# Substitutions in a minibinder against a DNA starvation/stationary phase protection protein

The target is the DNA starvation/stationary phase protection protein of Paenibacillus sp. YN15.

Target sequence: MLKTDPRADLKPVLESLNQQVAEWTVLYMKWHHFHWYLTGENFFTLHEKFEQLYNEAALNLDELAERMLALDGAPASTLKECLSLAAVKEATGKESPDQMVESAWKDLEYIAGELSKGIELADEHKDDPTADMLTGLKGKVEKHIWMLKSYLK

Starting binder sequence: SDRLAEYAGMNREQKIAALTALIAERYAAYYSRRHGGGQLSPEEDAAMRAQIEREITRNFGNPWLDAQLEQMNEEDMREERREAARERGQ

All structures and changes in binding described here are computational predictions, and none has been checked by experiment.

## Round 1: N62G and W64L

N62G and W64L, both in binder helix 4, are predicted to stabilize the complex greatly. Glycine gives up a hydrogen bond to the backbone of target S150. Leucine keeps tryptophan's packing against target M147 and Y151 and trades T45, L46 and K49 for S150, while binder F60 gains contact with target T45 and Y151. The smaller residues may let the binder settle more closely on this largely nonpolar patch, though their separate effects are unknown. Both are carried forward in the parent sequence, the best design so far.

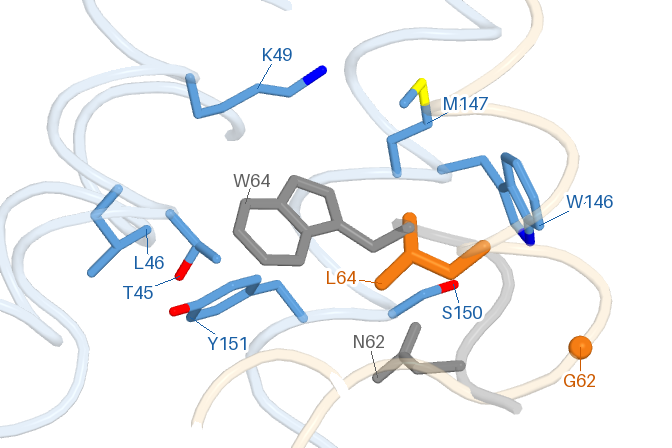
W64L and N62G near target T45, M147, S150 and Y151, with old side chains gray, new ones orange and target residues blue. Each close-up shows one of several predicted models, with close polar atoms joined by dashes; the discussion ignores those that don't recur across predictions.

## Round 2: Y30K and P63Q

With Y30K in helix 2 and P63Q in helix 4, the design ranks about the same. Binder position 30 exchanges packing against target H47 for a salt bridge with target E51, plausibly an even trade. Glutamine at 63 rests against target W146, as proline does. The parent sequence is unchanged.

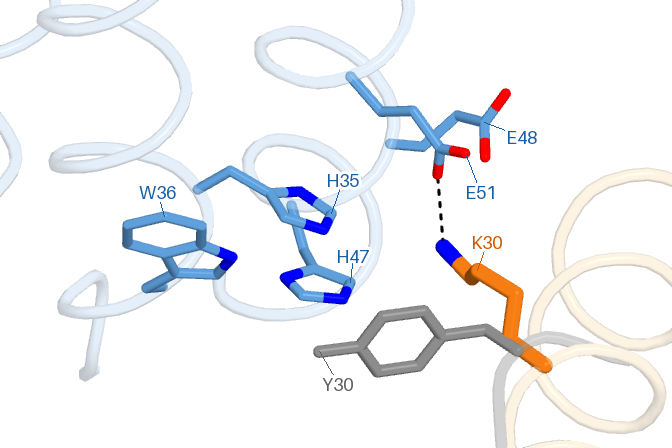
Y30K beside target H35, H47, E48 and E51.

## Round 3: E55Y and R58H

The helix 3 substitutions E55Y and R58H are predicted to weaken binding sharply. In the parent sequence, E55 hydrogen bonds to the backbone of target F43, F44 and T45, and binder R58 bonds to target E41 and N42. A carboxylate suits the exposed backbone NH groups at the start of a helix, a role tyrosine probably cannot fill. The variant cannot be placed reliably on the target and is dropped.

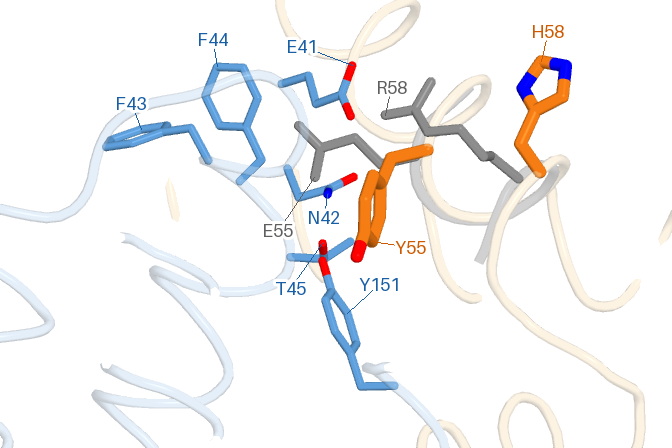
E55Y and R58H overlaid on the parent pose, with target E41 through T45.

## Round 4: E55M and N59L

Pairing E55M with N59L in helix 3 ranks far worse. Neither nonpolar side chain can reproduce the hydrogen bonds from binder E55 to the target backbone or from binder N59 to target N42. Their loss is a likely cause, although the variant yields no dependable structure of the complex. Neither substitution is kept.

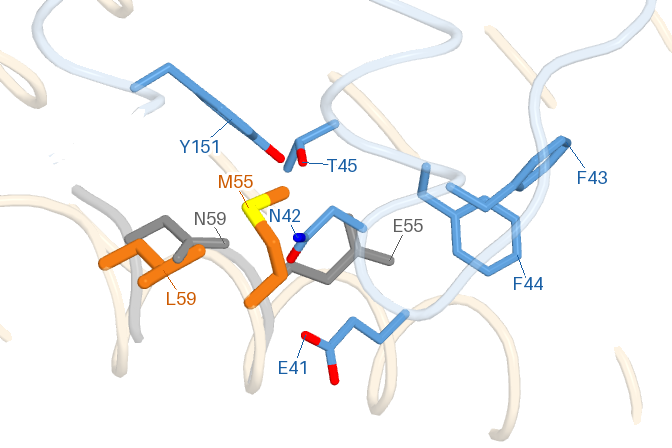
E55M and N59L superimposed on the parent pose, near target N42, F44, T45 and Y151.

## Round 5: R26Q and R82W

R26Q in helix 2 and R82W in helix 4 are predicted to destabilize the complex markedly. Glutamine at 26 touches target E48 but lacks arginine's salt bridge to it, and binder F60 loses contact with target T45 and Y151. Binder position 82 has no persistent target partner before or after. The missing charge pair may matter, but an indirect effect of the tryptophan cannot be excluded. The parent sequence stands.

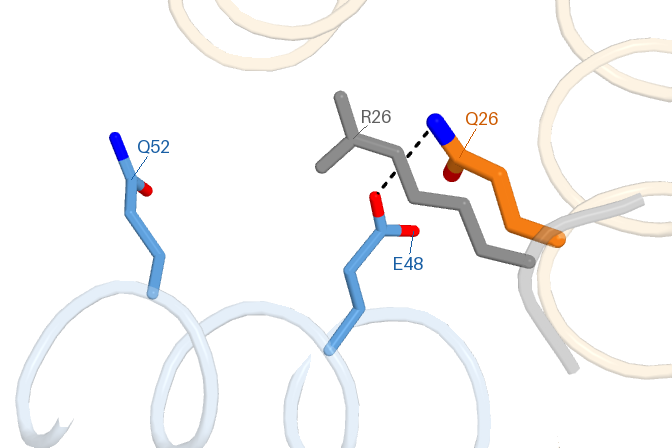
R26Q with target E48 and Q52.

## Round 6: L64I and E75L

Predicted binding changes little with L64I and E75L in helix 4. Isoleucine stays against target M147 and S150 and exchanges Y151 for W146. Leucine at 75 retains contact with target Q52 and removes a negative charge near target E48 and E56. Neither this apparent relief nor a new salt bridge from binder R78 to target E63 brings a net gain, and the pair is not adopted.

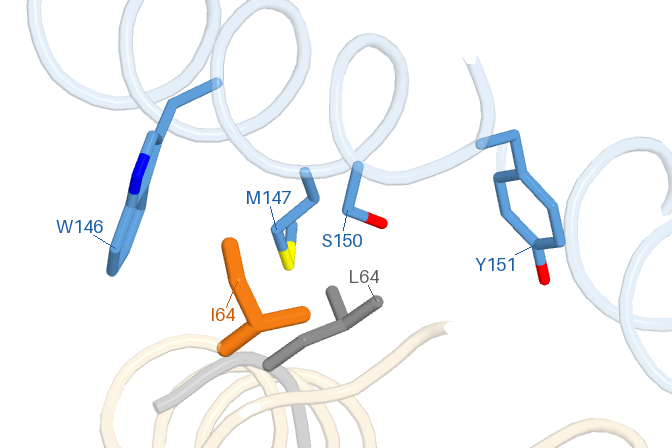
L64I among target W146, M147, S150 and Y151.

## Round 7: R33Q and L64K

The design with R33Q in helix 2 and L64K in helix 4 ranks far worse. In the parent sequence, R33 only grazes target E51, whereas binder L64 lies against target M147, S150 and Y151. Placing a charge in that mostly hydrophobic patch is the likelier problem, but the variant's binding mode is too uncertain to confirm it. Both substitutions are discarded.

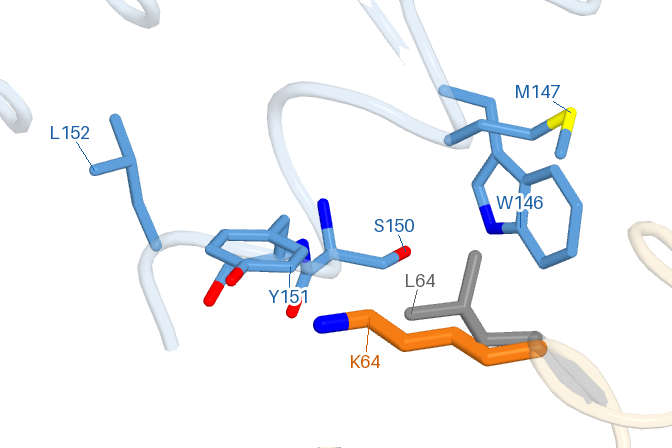
L64K overlaid on the parent pose, with target W146, M147, S150 and Y151.

## Round 8: Y30W and M48F

Y30W in helix 2 and M48F in helix 3 are predicted to weaken binding greatly. They enlarge the binder side chains that meet target H47 and F44, respectively. The rigid rings may not fit where tyrosine and flexible methionine do, although no trustworthy pose is available to show a clash. The parent sequence is retained.

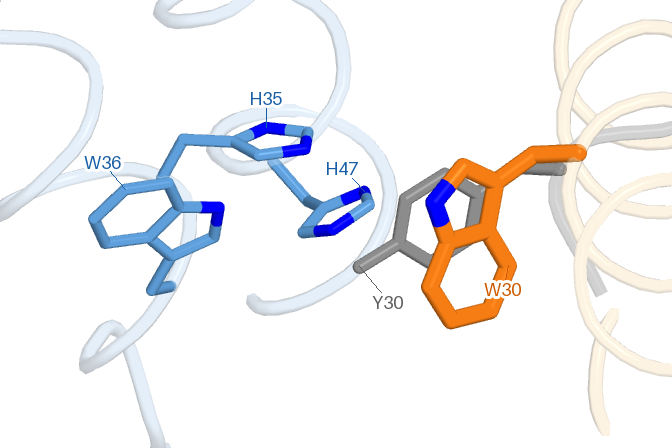
Y30W placed on the parent pose, beside target H35, W36 and H47.

## Round 9: Q51W and N59Y

For Q51W and N59Y in helix 3, the prediction is a much less stable complex. In the parent sequence, Q51 lies against target F44, and binder N59 hydrogen bonds to target N42. Large rings one turn to either side of binder E55 could crowd its approach to the target backbone. The variant's position remains unresolved, and it is set aside.

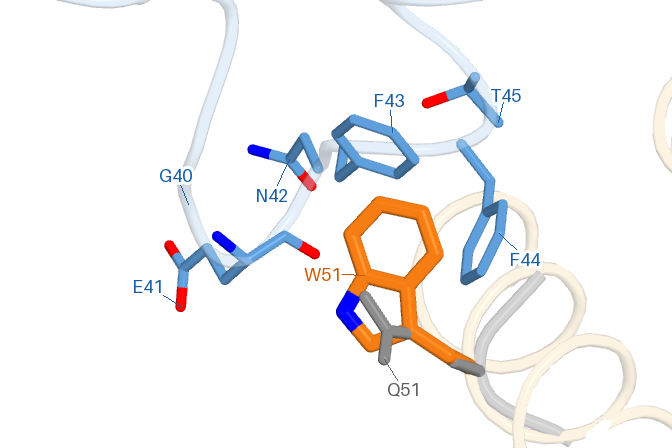
Q51W superimposed on the parent pose, with target G40 through T45.

## Round 10: M48H and I52M

Together, M48H and I52M in helix 3 rank far worse. Both original side chains pack against target F44. A more polar histidine and an unbranched methionine may enclose that ring less well, but the prediction does not settle on a bound arrangement. Neither is carried forward.

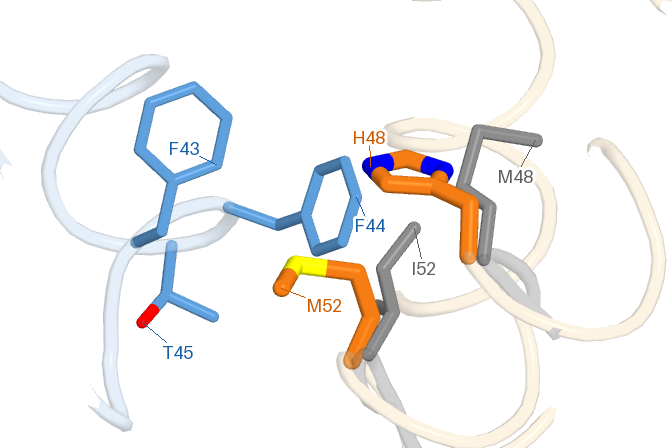
I52M and M48H overlaid on the parent pose, near target F43, F44 and T45.

## Round 11: R33V and P63F

R33V in helix 2 and P63F in helix 4 leave predicted stability essentially unchanged. Valine loses only a marginal contact with target E51, and phenylalanine takes over proline's contact with target W146. As in round 2, binder position 63 appears to accept quite different side chains. The parent sequence stays in place.

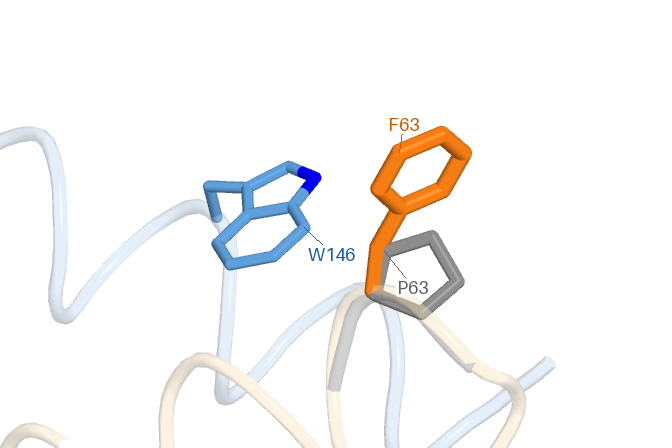
P63F next to target W146.

## Round 12: I23T and M72Q

The variant carrying I23T in helix 2 and M72Q in helix 4 ranks about level with the parent sequence. Both positions switch from packing against target E48 to hydrogen bonding with it. The new bonds may only repay the lost packing and the cost of taking polar groups out of water. The pair is not kept.

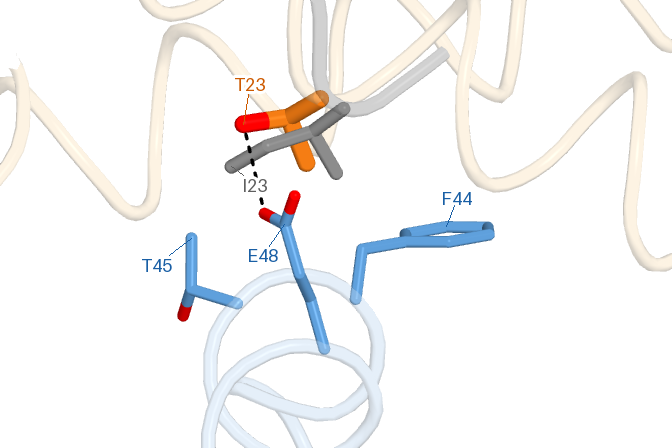
I23T with target F44, T45 and E48.

## Round 13: Q51M and E55K

Q51M and E55K in helix 3 are predicted to weaken binding. Methionine keeps the contact with target F44 and adds one with E41. Lysine hydrogen bonds to target N42 but loses glutamate's bonds to the backbone of target F43, F44 and T45, and binder R58 and N59 lose theirs to target N42. Lysine cannot accept hydrogen bonds from backbone NH groups, which probably contributes to the decline. The parent sequence is retained.

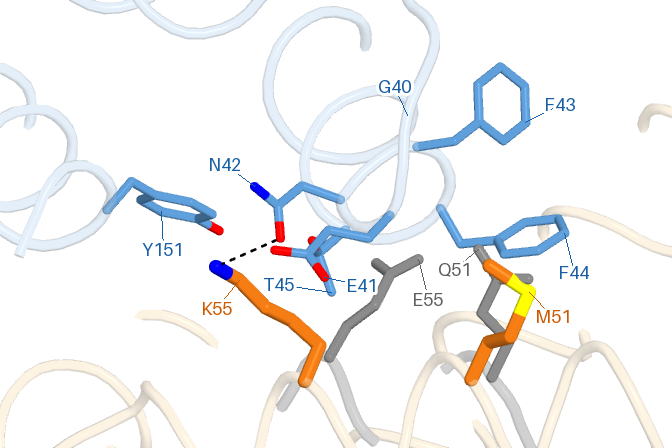
E55K and Q51M beside target G40 through T45 and Y151.

## Round 14: Q51M and A67Q

Combining Q51M in helix 3 with A67Q in helix 4 is predicted to destabilize the complex severely. No reliable pose emerges. In the parent sequence, Q51 contacts target F44, and the small binder A67 sits against target W146 and M147, where glutamine may lack room. Q51M is compatible with a defined pose in round 13, which casts suspicion on A67Q without isolating it. Both are dropped.

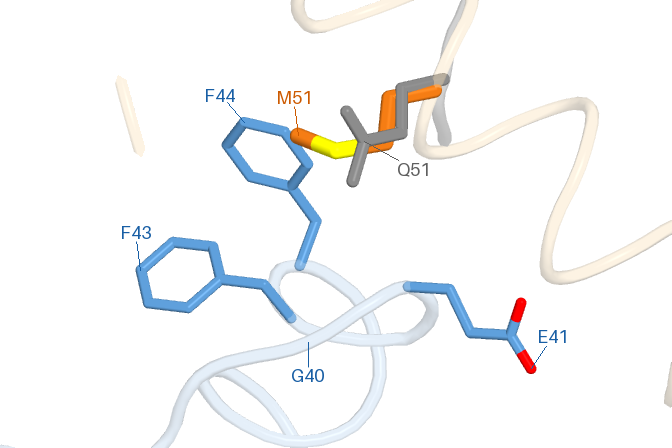
Q51M placed on the parent pose, with target G40, E41, F43 and F44.

## Round 15: I23Q and Q68I

With I23Q in helix 2 and Q68I in helix 4, the design ranks far worse. Glutamine at 23 gains hydrogen bonds to target E48 and the F44 backbone. Binder position 68, however, loses its bond to target Q52 and its packing against M147, and merely brushes T45. Since a polar residue at 23 is tolerated in round 12, poorer contact at 68 seems the likelier cause. Neither substitution is adopted.

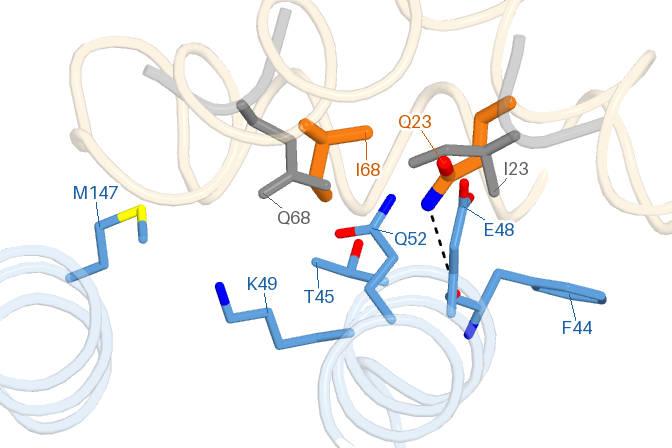
I23Q and Q68I among target F44, T45, E48, Q52 and M147.

## Round 16: Q68W and D76E

Q68W and D76E in helix 4 are predicted to strengthen binding. Tryptophan gives up the hydrogen bond to target Q52 but keeps contact with M147 and extends across T45, E48 and K49. Binder R26 also gains a salt bridge with target E51. Neither residue at binder position 76 consistently touches the target, so the broad indole ring is the more plausible source of the gain, though it is not tested alone. Both substitutions enter the parent sequence.

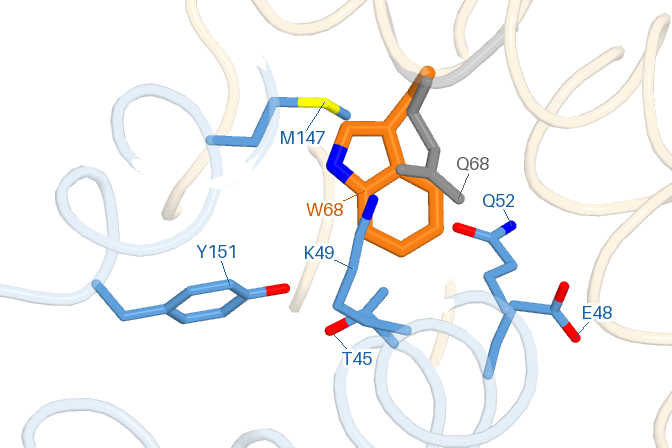
Q68W with target T45, E48, K49, Q52 and M147.

## Round 17: N59V and W68H

N59V in helix 3 and W68H in helix 4 rank far worse than the updated parent sequence. Valine loses asparagine's contacts with target N42 and Y151, and histidine maintains none of tryptophan's packing. Binder E55 also disengages from target E41 and F44, suggesting that the disturbance spreads beyond the substituted sites. The variant is discarded.

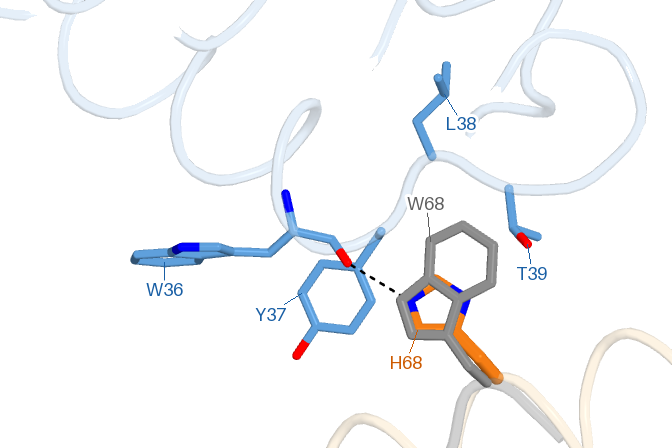
W68H, with the parent binder overlaid on the variant's pose, and target W36, Y37, L38 and T39.

## Round 18: L64I and Q71Y

L64I and Q71Y in helix 4 have no clear effect on predicted binding. Isoleucine touches target W146, M147 and S150, just as leucine does. Tyrosine preserves glutamine's contact with target Q52 and hydrogen bond to E56, and its extra packing against E56 and H144 brings no evident benefit. The parent sequence is unchanged.

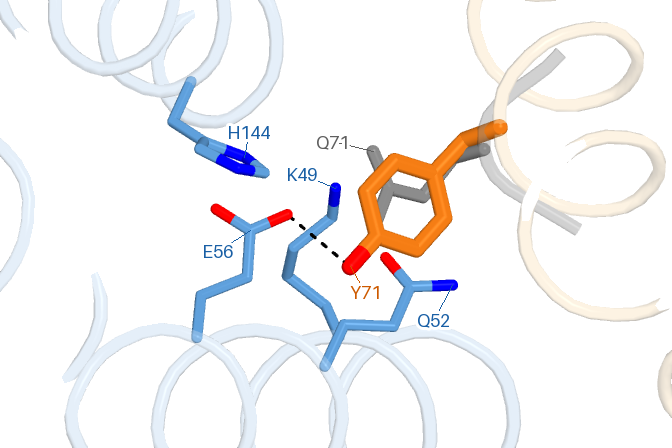
Q71Y beside target K49, Q52, E56 and H144.

## Final design and target preferences

The best design overall comes from round 16 and carries N62G, W64L, Q68W and D76E. It ranks far better than the starting binder, and its interface is predicted with confidence.

Final binder sequence: SDRLAEYAGMNREQKIAALTALIAERYAAYYSRRHGGGQLSPEEDAAMRAQIEREITRNFGGPLLDAWLEQMNEEEMREERREAARERGQ

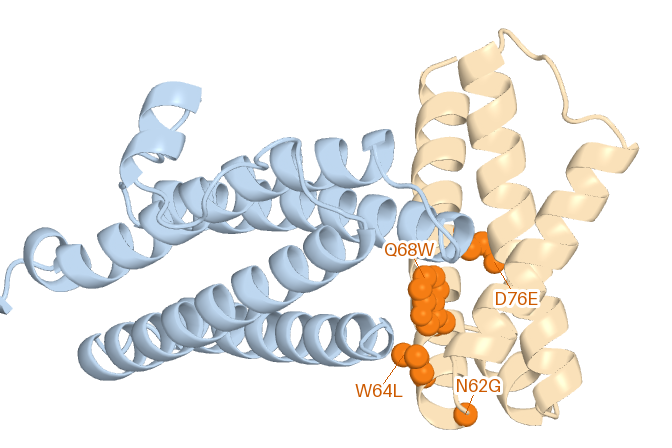
The final complex, with the target pale blue, the binder pale orange and side chains that differ from the start as orange spheres.

Because substitutions come in pairs, preferences at single positions are inferences. In binder helix 3, the predictions favor glutamate at 55, bonded to the backbone of target F43 through T45, with binder R58 and N59 engaging target N42. Every variant that replaces one of these binder residues ranks worse. Target F44 is enclosed by binder Y27, M48, Q51 and I52, and no tested alternative at 48, 51 or 52 matches the parent sequence.

In binder helix 4, the predictions favor nonpolar side chains of suitable size around target M147: leucine or isoleucine at 64, alanine at 67 and tryptophan at 68, alongside glycine at 62. In helix 2 they favor keeping arginine at 26, opposite the acidic target E48 and E51. Binder positions 23, 30, 33, 63, 71, 72 and 75 each tolerate at least one replacement, but new contacts there bring no predicted gain.

The changes to avoid, on these predictions, are removing the carboxylate at binder position 55 or the amide at 59, adding bulky rings near target F44, and, in binder helix 4, placing a charge at 64, enlarging 67 or shrinking the tryptophan at 68.